The target is an ACT domain-containing protein from Candidatus Altarchaeales.

Target sequence: MEITTLISVITENRTGVLAEIADAMGSANINIEAIEGEGLGEVGIIRVITNDPKRAAEILRKRNLMVVESEVFEITLLNKPGQLKKVSDILSQKRLNIEFIYQRASEDRGSSKVIIKVNDNYKSKARDVLEDAKF

Starting binder: SVEEKIDELLKKKPAEELAKAFLVASDELAEPAKEKGNEKIVTLFQIGPDAVKEDPERALRLILKAVGSVDKDGVIFDYALEALDEKAEEEKKQ

A model of the two together, with the target as the first chain:
């Protein structure tokens, strides 16, 4: 299990912000590993996983974007049916809400990497739970 | 109007305090919103404390815009305003 950083961009300009993020990351030679957008009426949240989150956050802030950095858990799961359900069940039993979850391919063909965010107030508990589960 | 009430409060209170009140209100009301199938009202406020630290005035404006889009009955707004009034009364009693 590893800790990485999620970049969240909060914006009133939902349609233009994806292009702006893509331009900023491309110009800085930063790879976007995952990107997801969610709307809340006129406001949007764009979540980005990059290979260089500190530089990404600095660059996006210099473009006058509202950026939040969050710690998230990265775990490796076997590519078997039911593995993601096991993660969800373990966290749910400990009353740890998953705020978002991404799954991506690993270099290892038999596994995948899963990125999980929980509420910041419960990060220490979630770390212990996920470490004890020995995925 | 909501904007006029917020502008009056900003003359007396920092934007950070107002933004925190709306984050608390959204957290307290998350279960009712989830039961009505409106889970998205909770998502913005889950990242809110760090956004408020980064730029409290901008965060407040974004929070209010999001609340205004989904809080048609004004429940979150009224809850936050009542909490701000209660806090002001407690400070006067010290």
């Amino acid at each position: 299990m590893e800790i990485t950083t999620l970049i969240s961009v909060i914006t009133e300009n939902r349609t233009g912000v994806l292009a702006e993020i893509a331009d900023a990351m491309g110009s800085a030679n930063i790879n976007i590993e995952a990107i997801e957008g969610e709307g809340l009426g006129e406001v949007g949240i764009i979540r980005v996983i990059t290979n260089d989150p500190k530089r990404a956050a600095e660059i996006l802030r210099k473009r006058n974007l509202m950026v939040v950095e969050s710690e998230v858990f990265e775990i490796t799961l076997l590519n078997k049916p039911g593995q993601l359900k096991k993660v969800s069940d373990i966290l749910s039993q400990k009353r740890l809400n998953i705020e978002f979850i991404y799954q991506r391919a690993s270099e290892d063909r038999g596994s995948s990497k899963v990125i999980i965010k929980v509420n910041d107030n419960y990060k220490s508990k979630a770390r212990d739970v996920l470490e004890d589960a020995k995925f | 109007s909501v904007e006029e009430k917020i502008d009056e409060l900003l003359k007396k209170k920092p934007a950070e305090e107002l933004a925190k009140a709306f984050l608390v209100a959204s957290d307290e009301l998350a279960e009712p919103a989830k039961e009505k199938g409106n889970e998205k009202i909770v998502t913005l406020f889950q990242i809110g404390p760090d956004a408020v630290k980064e730029d409290p005035e901008r965060a407040l404006r974004l929070i209010l815009k999001a609340v205004g889009s989904v809080d048609k009955d004004g429940v979150i707004f009224d809850y936050a305003l009542e909490a701000l009034d209660e806090k002001a009364e407690e400070e006067k009693k010290q």

All structures and outcomes here come from computation, and none has been measured experimentally.

## Leu23Ile

Leu23Ile vs. the starting binder, our first reference: equivalent in predicted binding. Position 23 is in binder helix 2, and neither isomer makes a steady contact with the target. Binder Lys65 stops packing against target Glu42, at no apparent cost. The reference keeps leucine.

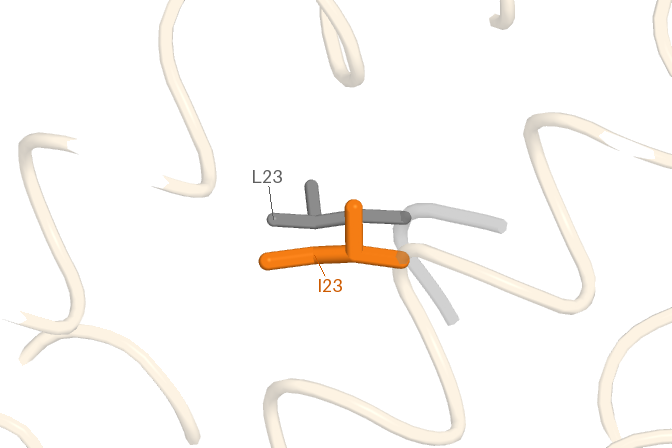
Leu23Ile, with the old side chain in gray and the new in orange; target residues, blue in close-ups, are too distant to appear here. Only one of the repeated predictions is pictured each time, with dashes for its possible hydrogen bonds; the text counts only contacts that most of the models share.

## Pro32Leu

Introducing Pro32Leu into the binder greatly increases its predicted affinity for the target. Neither residue has a steady target contact from this spot in helix 2. Elsewhere, binder Ser69 settles against target Glu42, while binder Thr43 and Gln46 let go of target Glu38 and Glu99, respectively.

Those shifts don't readily explain so large a gain. Proline lacks the backbone NH that helical hydrogen bonding needs, so leucine may allow a more regular helix and a better-supported binding face. This variant becomes the reference.

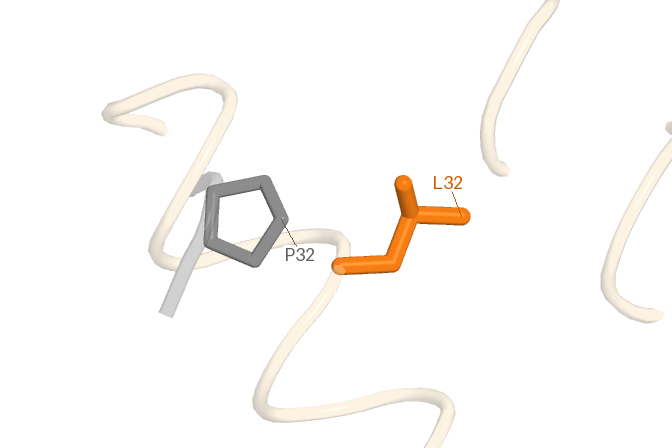
Pro32Leu, with the old binder superposed on the new pose and no target residue near enough to draw.

## Leu44Arg

What is modeled in this case is Leu44Arg, and it appears to impair binding severely. In binder helix 3, Leu44 rests against target Leu40. Arginine keeps that contact, reaches target Ile45 and forms a salt bridge with target Glu38. However, binder Thr43 comes off target Leu40, and binder Ser69 loses its hydrogen bond and packing with target Glu42. The salt bridge probably cannot pay for placing a long, charged side chain on a hydrophobic patch. Leu44 stays.

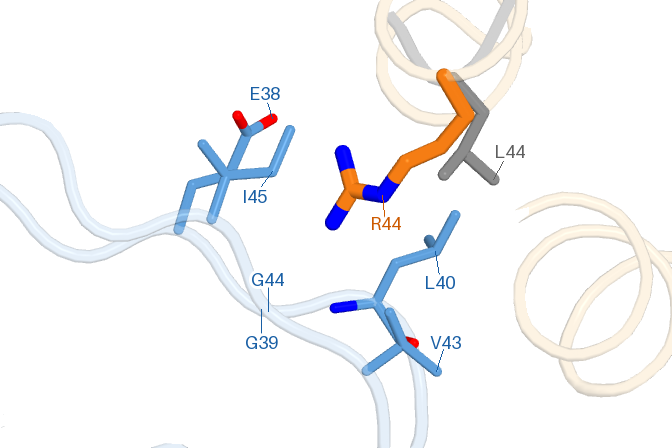
Leu44Arg beside target Glu38, Leu40, Val43 and Ile45.

## Ala66Phe

For the Ala66Phe variant, the predicted affinity declines sharply. In the reference, this alanine in binder helix 4 sets its methyl group against target Val43. The phenylalanine version yields no reliable bound arrangement, so there are no new contacts to interpret. A plausible inference is that the helix lies too close to the target to fit an aromatic ring. The swap is dropped.

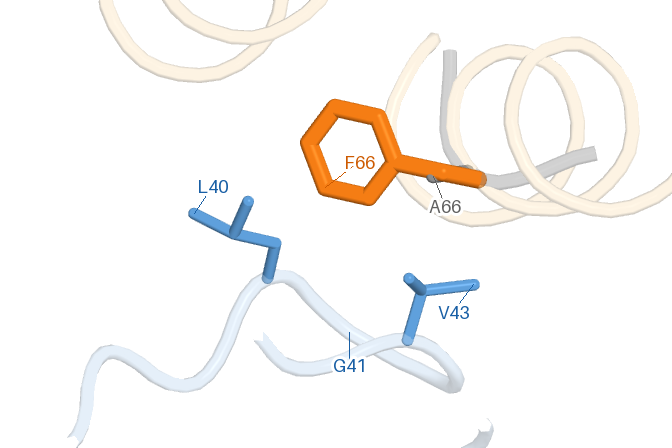
Ala66Phe with target Leu40, Gly41 and Val43.

## Ala66Gly

Checked in silico, Ala66Gly looks like a binder upgrade. Glycine gives up the methyl contact and only grazes target Leu40 and Val43. Binder Gln46 regains target Glu99, and binder Glu54 and Asp55 pick up target Met66, while binder Ala59 and Leu62 leave target Met66 and Val43, respectively.

Glycine usually costs helix stability, but alongside the phenylalanine result, this suggests that clearance matters more here, perhaps letting the rest of the face seat better. Gly66 joins Leu32 in the reference.

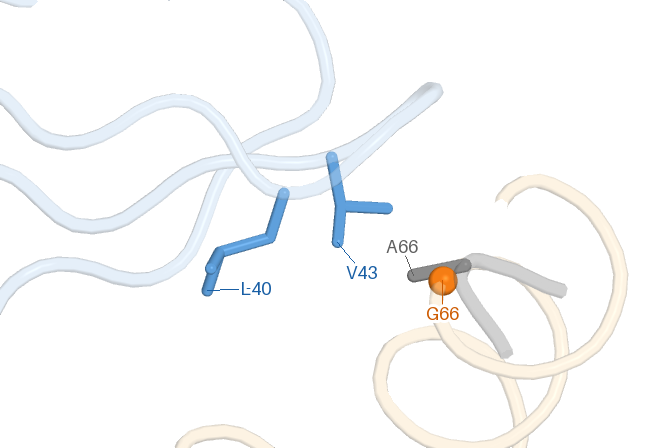
Ala66Gly opposite target Leu40 and Val43.

## Arg58Ala

Arg58Ala vs. the reference: predicted to be equivalent. From binder helix 4, arginine hydrogen-bonds to the backbone of target Asn64 and lies against target Met66, which alanine merely brushes. Other contacts shuffle, with binder Ala59 returning to that methionine and binder Ile47 reaching target Val68, which may offset the loss. The hydrogen bond seems dispensable, but with nothing gained, Arg58 remains.

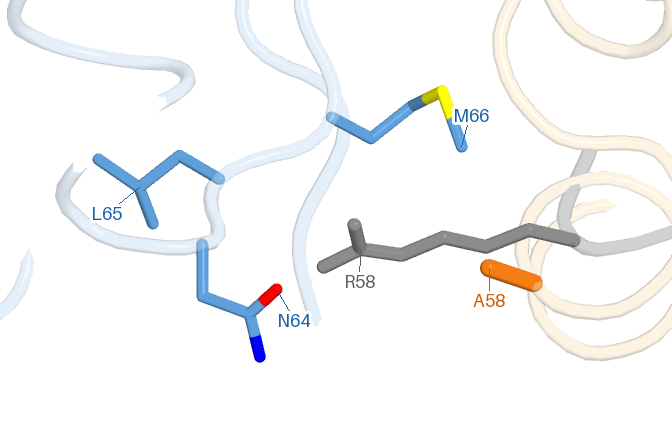
Arg58Ala near target Asn64, Leu65 and Met66.

## Ala30Ile

Introducing Ala30Ile into the binder increases its computed affinity. Neither side chain at this helix 2 position steadily touches the target. Even so, nearby binder Asp27 gains a hydrogen bond to target Asn119, and binder Ile47 and Ala51 take over from binder Asp50 in packing against target Val68. The larger hydrophobic residue may fill space within the binder and adjust how its helices meet the target. Ile30 is carried forward.

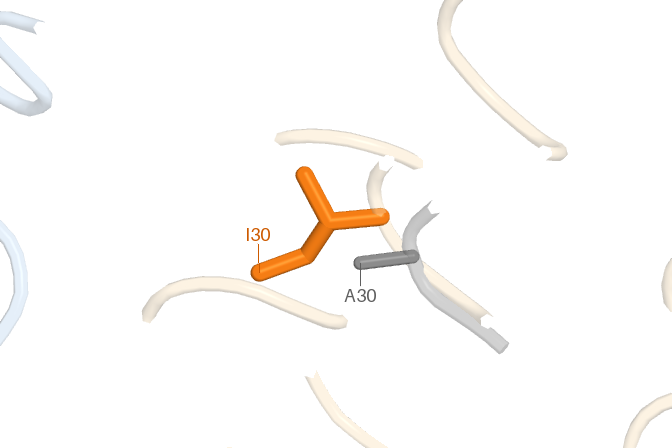
Ala30Ile, with no target residue within drawing distance.

## Leu62Ile

Here the modeled swap is Leu62Ile, and it appears to impair binding. Leu62, in binder helix 4, sits against target Ile10, Glu12 and Met66. Isoleucine keeps these and adds target Val43, but binder Asp27, Ala51 and Lys65 lose, respectively, the hydrogen bond to target Asn119, the packing on target Val68 and the salt bridge to target Glu42. Isoleucine branches closer to the backbone, which may shift the fit despite its similar hydrophobicity. Leu62 is retained.

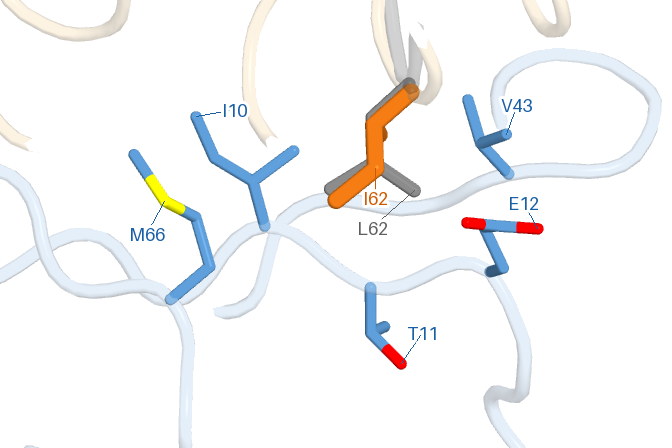
Leu62Ile among target Ile10, Thr11, Glu12, Val43 and Met66.

## Gln46Tyr

For the Gln46Tyr variant, the predicted affinity holds steady. Both side chains lean on target Glu99 from binder helix 3, and the ring finds no additional partner. Contacts around target Val68 rearrange and the hydrogen bond to target Asn119 disappears, with little net effect. The site seems to tolerate bulk without rewarding it, and Gln46 stays.

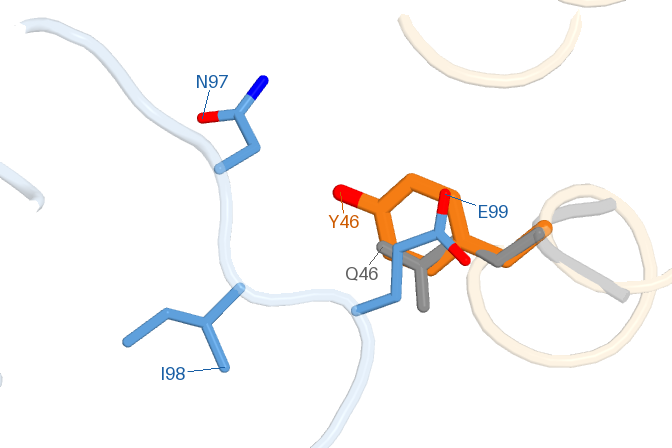
Gln46Tyr alongside target Asn97, Ile98 and Glu99.

## Asp50Arg

Checked in silico, Asp50Arg looks like a wash. Asp50, in binder helix 3, hydrogen-bonds to target Ser70 and forms a salt bridge with target Lys117, but sits near the like-charged target Asp120. Arginine reverses the situation, pairing with Asp120 while approaching target Lys117 and Lys123. It also touches target Val68 and Ser70 and hydrogen-bonds to the backbone of target Glu69. On this mixed-charge patch, either sign brings both attraction and repulsion, which likely explains the tie. The reference is unchanged.

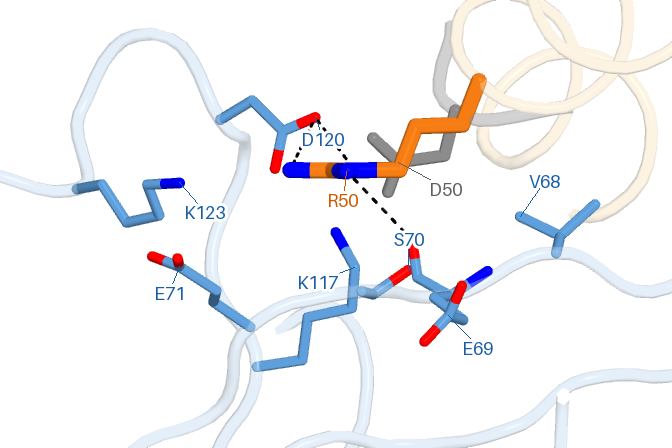
Asp50Arg with target Val68, Glu69, Ser70, Lys117, Asp120 and Lys123.

## Asp55Ala

Asp55Ala vs. the reference: equivalent, as modeled. This residue lies in the loop between binder helices 3 and 4, and touches target Met66 as either aspartate or alanine. A contact with methionine needs no charge, which may be why the carboxylate is not missed. The swap is not kept.

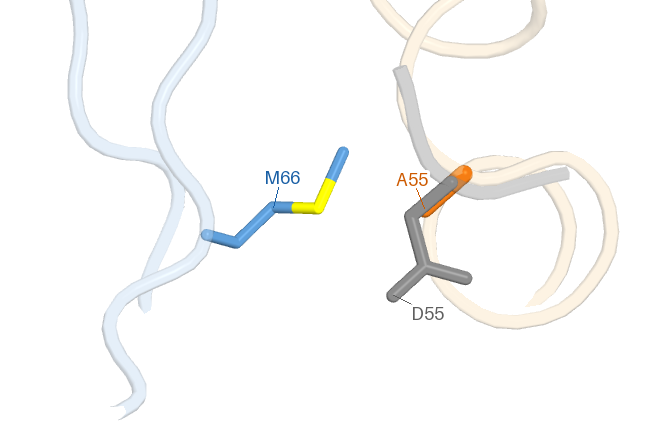
Asp55Ala next to target Met66.

## Ser69His

Introducing Ser69His leaves the binder's predicted affinity essentially unchanged. Serine, in binder helix 4, packs against target Glu42 and hydrogen-bonds to its backbone. Histidine keeps only the packing, and binder Lys65 also loses its hold on that glutamate. Polar contacts on this target loop may be worth little, perhaps because water competes for them. Ser69 remains.

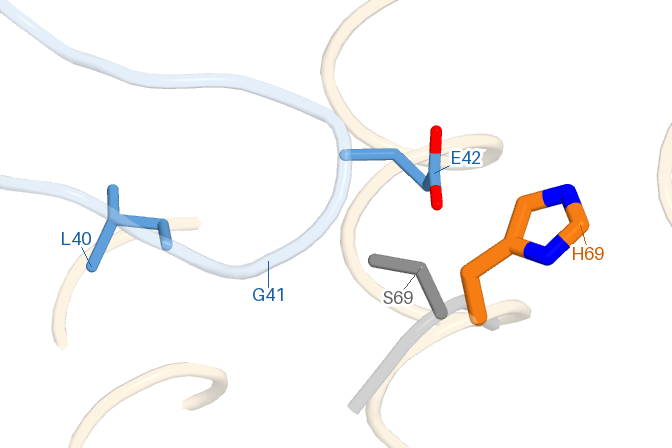
Ser69His by target Leu40, Gly41 and Glu42.

## Asp50Glu

What is modeled this time is Asp50Glu, and it appears to leave binding unaffected. The longer acid preserves the hydrogen bond to target Ser70 and the salt bridge to target Lys117, and now touches the like-charged target Asp120. Binder Lys53 gains a salt bridge to that aspartate, while binder Asp27 and Ala51 lose their target contacts. As with arginine, gains and losses seem to cancel, and Asp50 stays.

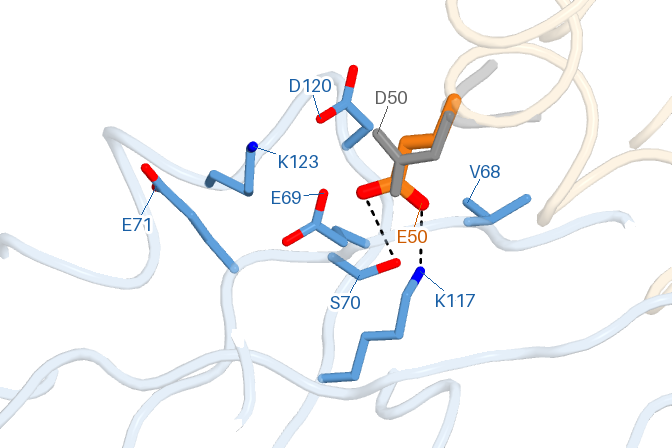
Asp50Glu facing target Ser70, Lys117, Asp120 and their neighbors.

## Glu3Gln

For the Glu3Gln variant, the computed affinity holds steady. Position 3 is in binder helix 1 and has no lasting target contact as either acid or amide. Nothing changes elsewhere in the interface, consistent with this charge playing little part in binding. The reference keeps Glu3.

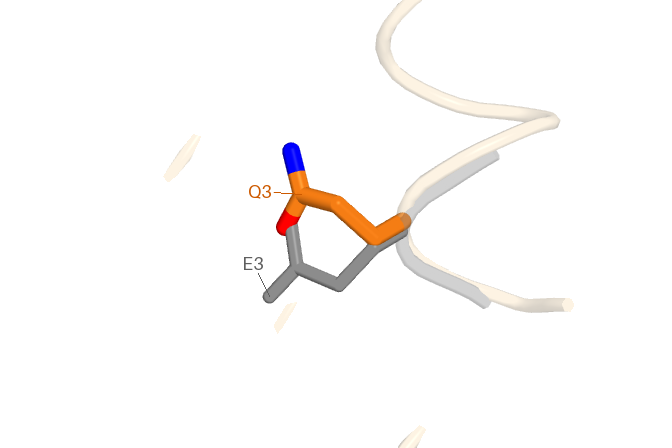
Glu3Gln, with no target residue close enough to show.

## Ala51Ile

Checked in silico, Ala51Ile looks like a major downgrade. Alanine, in binder helix 3, touches target Val68, and isoleucine extends to target Ile10 and Met66 as well. Meanwhile, binder Ile47 comes off Val68, and binder Asp50 and Asp27 lose their hydrogen bonds to target Ser70 and Asn119. The branched side chain probably acts as a wedge, making its own contacts at the expense of the surrounding fit. Ala51 is retained.

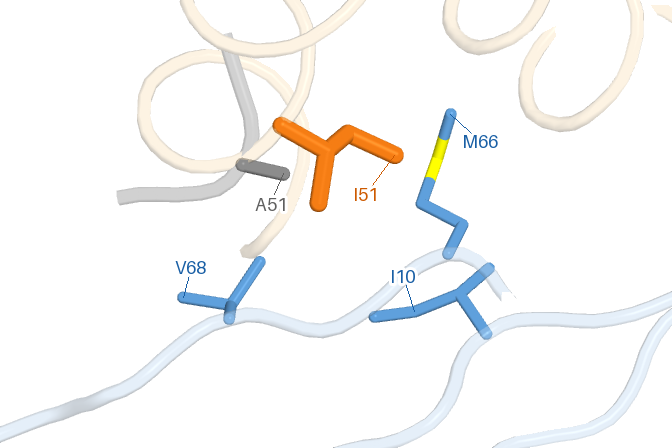
Ala51Ile against target Ile10, Met66 and Val68.

## Lys40Trp

Lys40Trp vs. the reference: predicted to be much weaker. Lysine, in binder helix 3, lies along target Leu40. Tryptophan keeps that contact and adds target Glu38, but binder Ile47 and Ala51 both leave target Val68, and binder Asp27 loses target Asn119. The rigid ring may displace the helix where flexible lysine can adapt, although Gln46Tyr loses the same contacts harmlessly, so they cannot fully explain the drop. Lys40 stays.

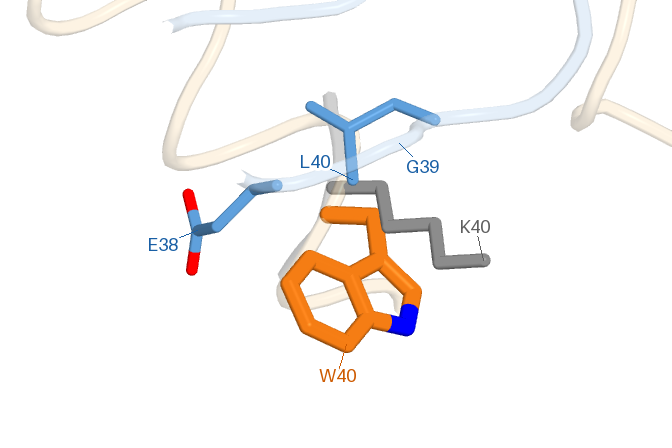
Lys40Trp beside target Glu38, Gly39 and Leu40.

## What this target wants

The best design overall is Ala30Ile + Pro32Leu + Ala66Gly, which has a confidently modeled interface and is predicted to bind far better than the start.

Final binder: SVEEKIDELLKKKPAEELAKAFLVASDELIELAKEKGNEKIVTLFQIGPDAVKEDPERALRLILKGVGSVDKDGVIFDYALEALDEKAEEEKKQ

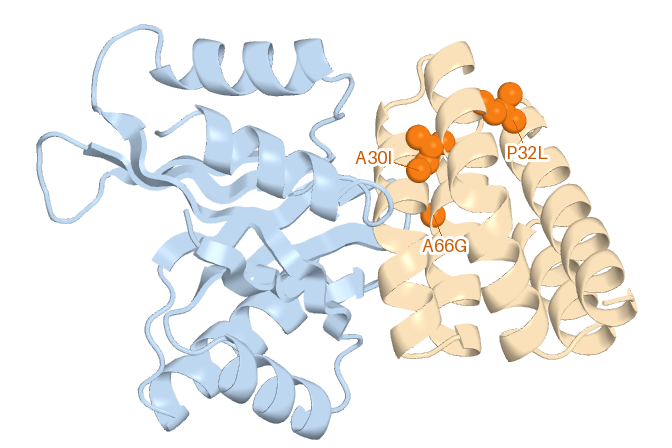
The final complex, with the target in pale blue, the binder in pale orange and Ala30Ile + Pro32Leu + Ala66Gly as orange spheres.

The predictions favor a close hydrophobic fit from binder helices 3 and 4. Binder Lys40, Thr43 and Leu44 cover target Leu40, while binder Ile47, Ala51 and Leu62 cover the patch formed by target Ile10, Ile45, Met66 and Val68. Among the binder residues compared, that means leucine at 44 and 62, flexible lysine at 40, alanine at 51 and glycine at 66. Away from direct contact, hydrophobic Ile30 and Leu32 are favored in helix 2, probably as structural support.

The polar surroundings are more forgiving, with binder positions 46, 50, 55, 58 and 69 each accepting the swaps tried without a predicted gain. The things to avoid in the binder are proline at 32, arginine at 44, isoleucine at 62 and added bulk at 40, 51 or 66. In these models, a side chain that gains contacts of its own can still weaken binding, so judge each swap by the fit of the whole interface.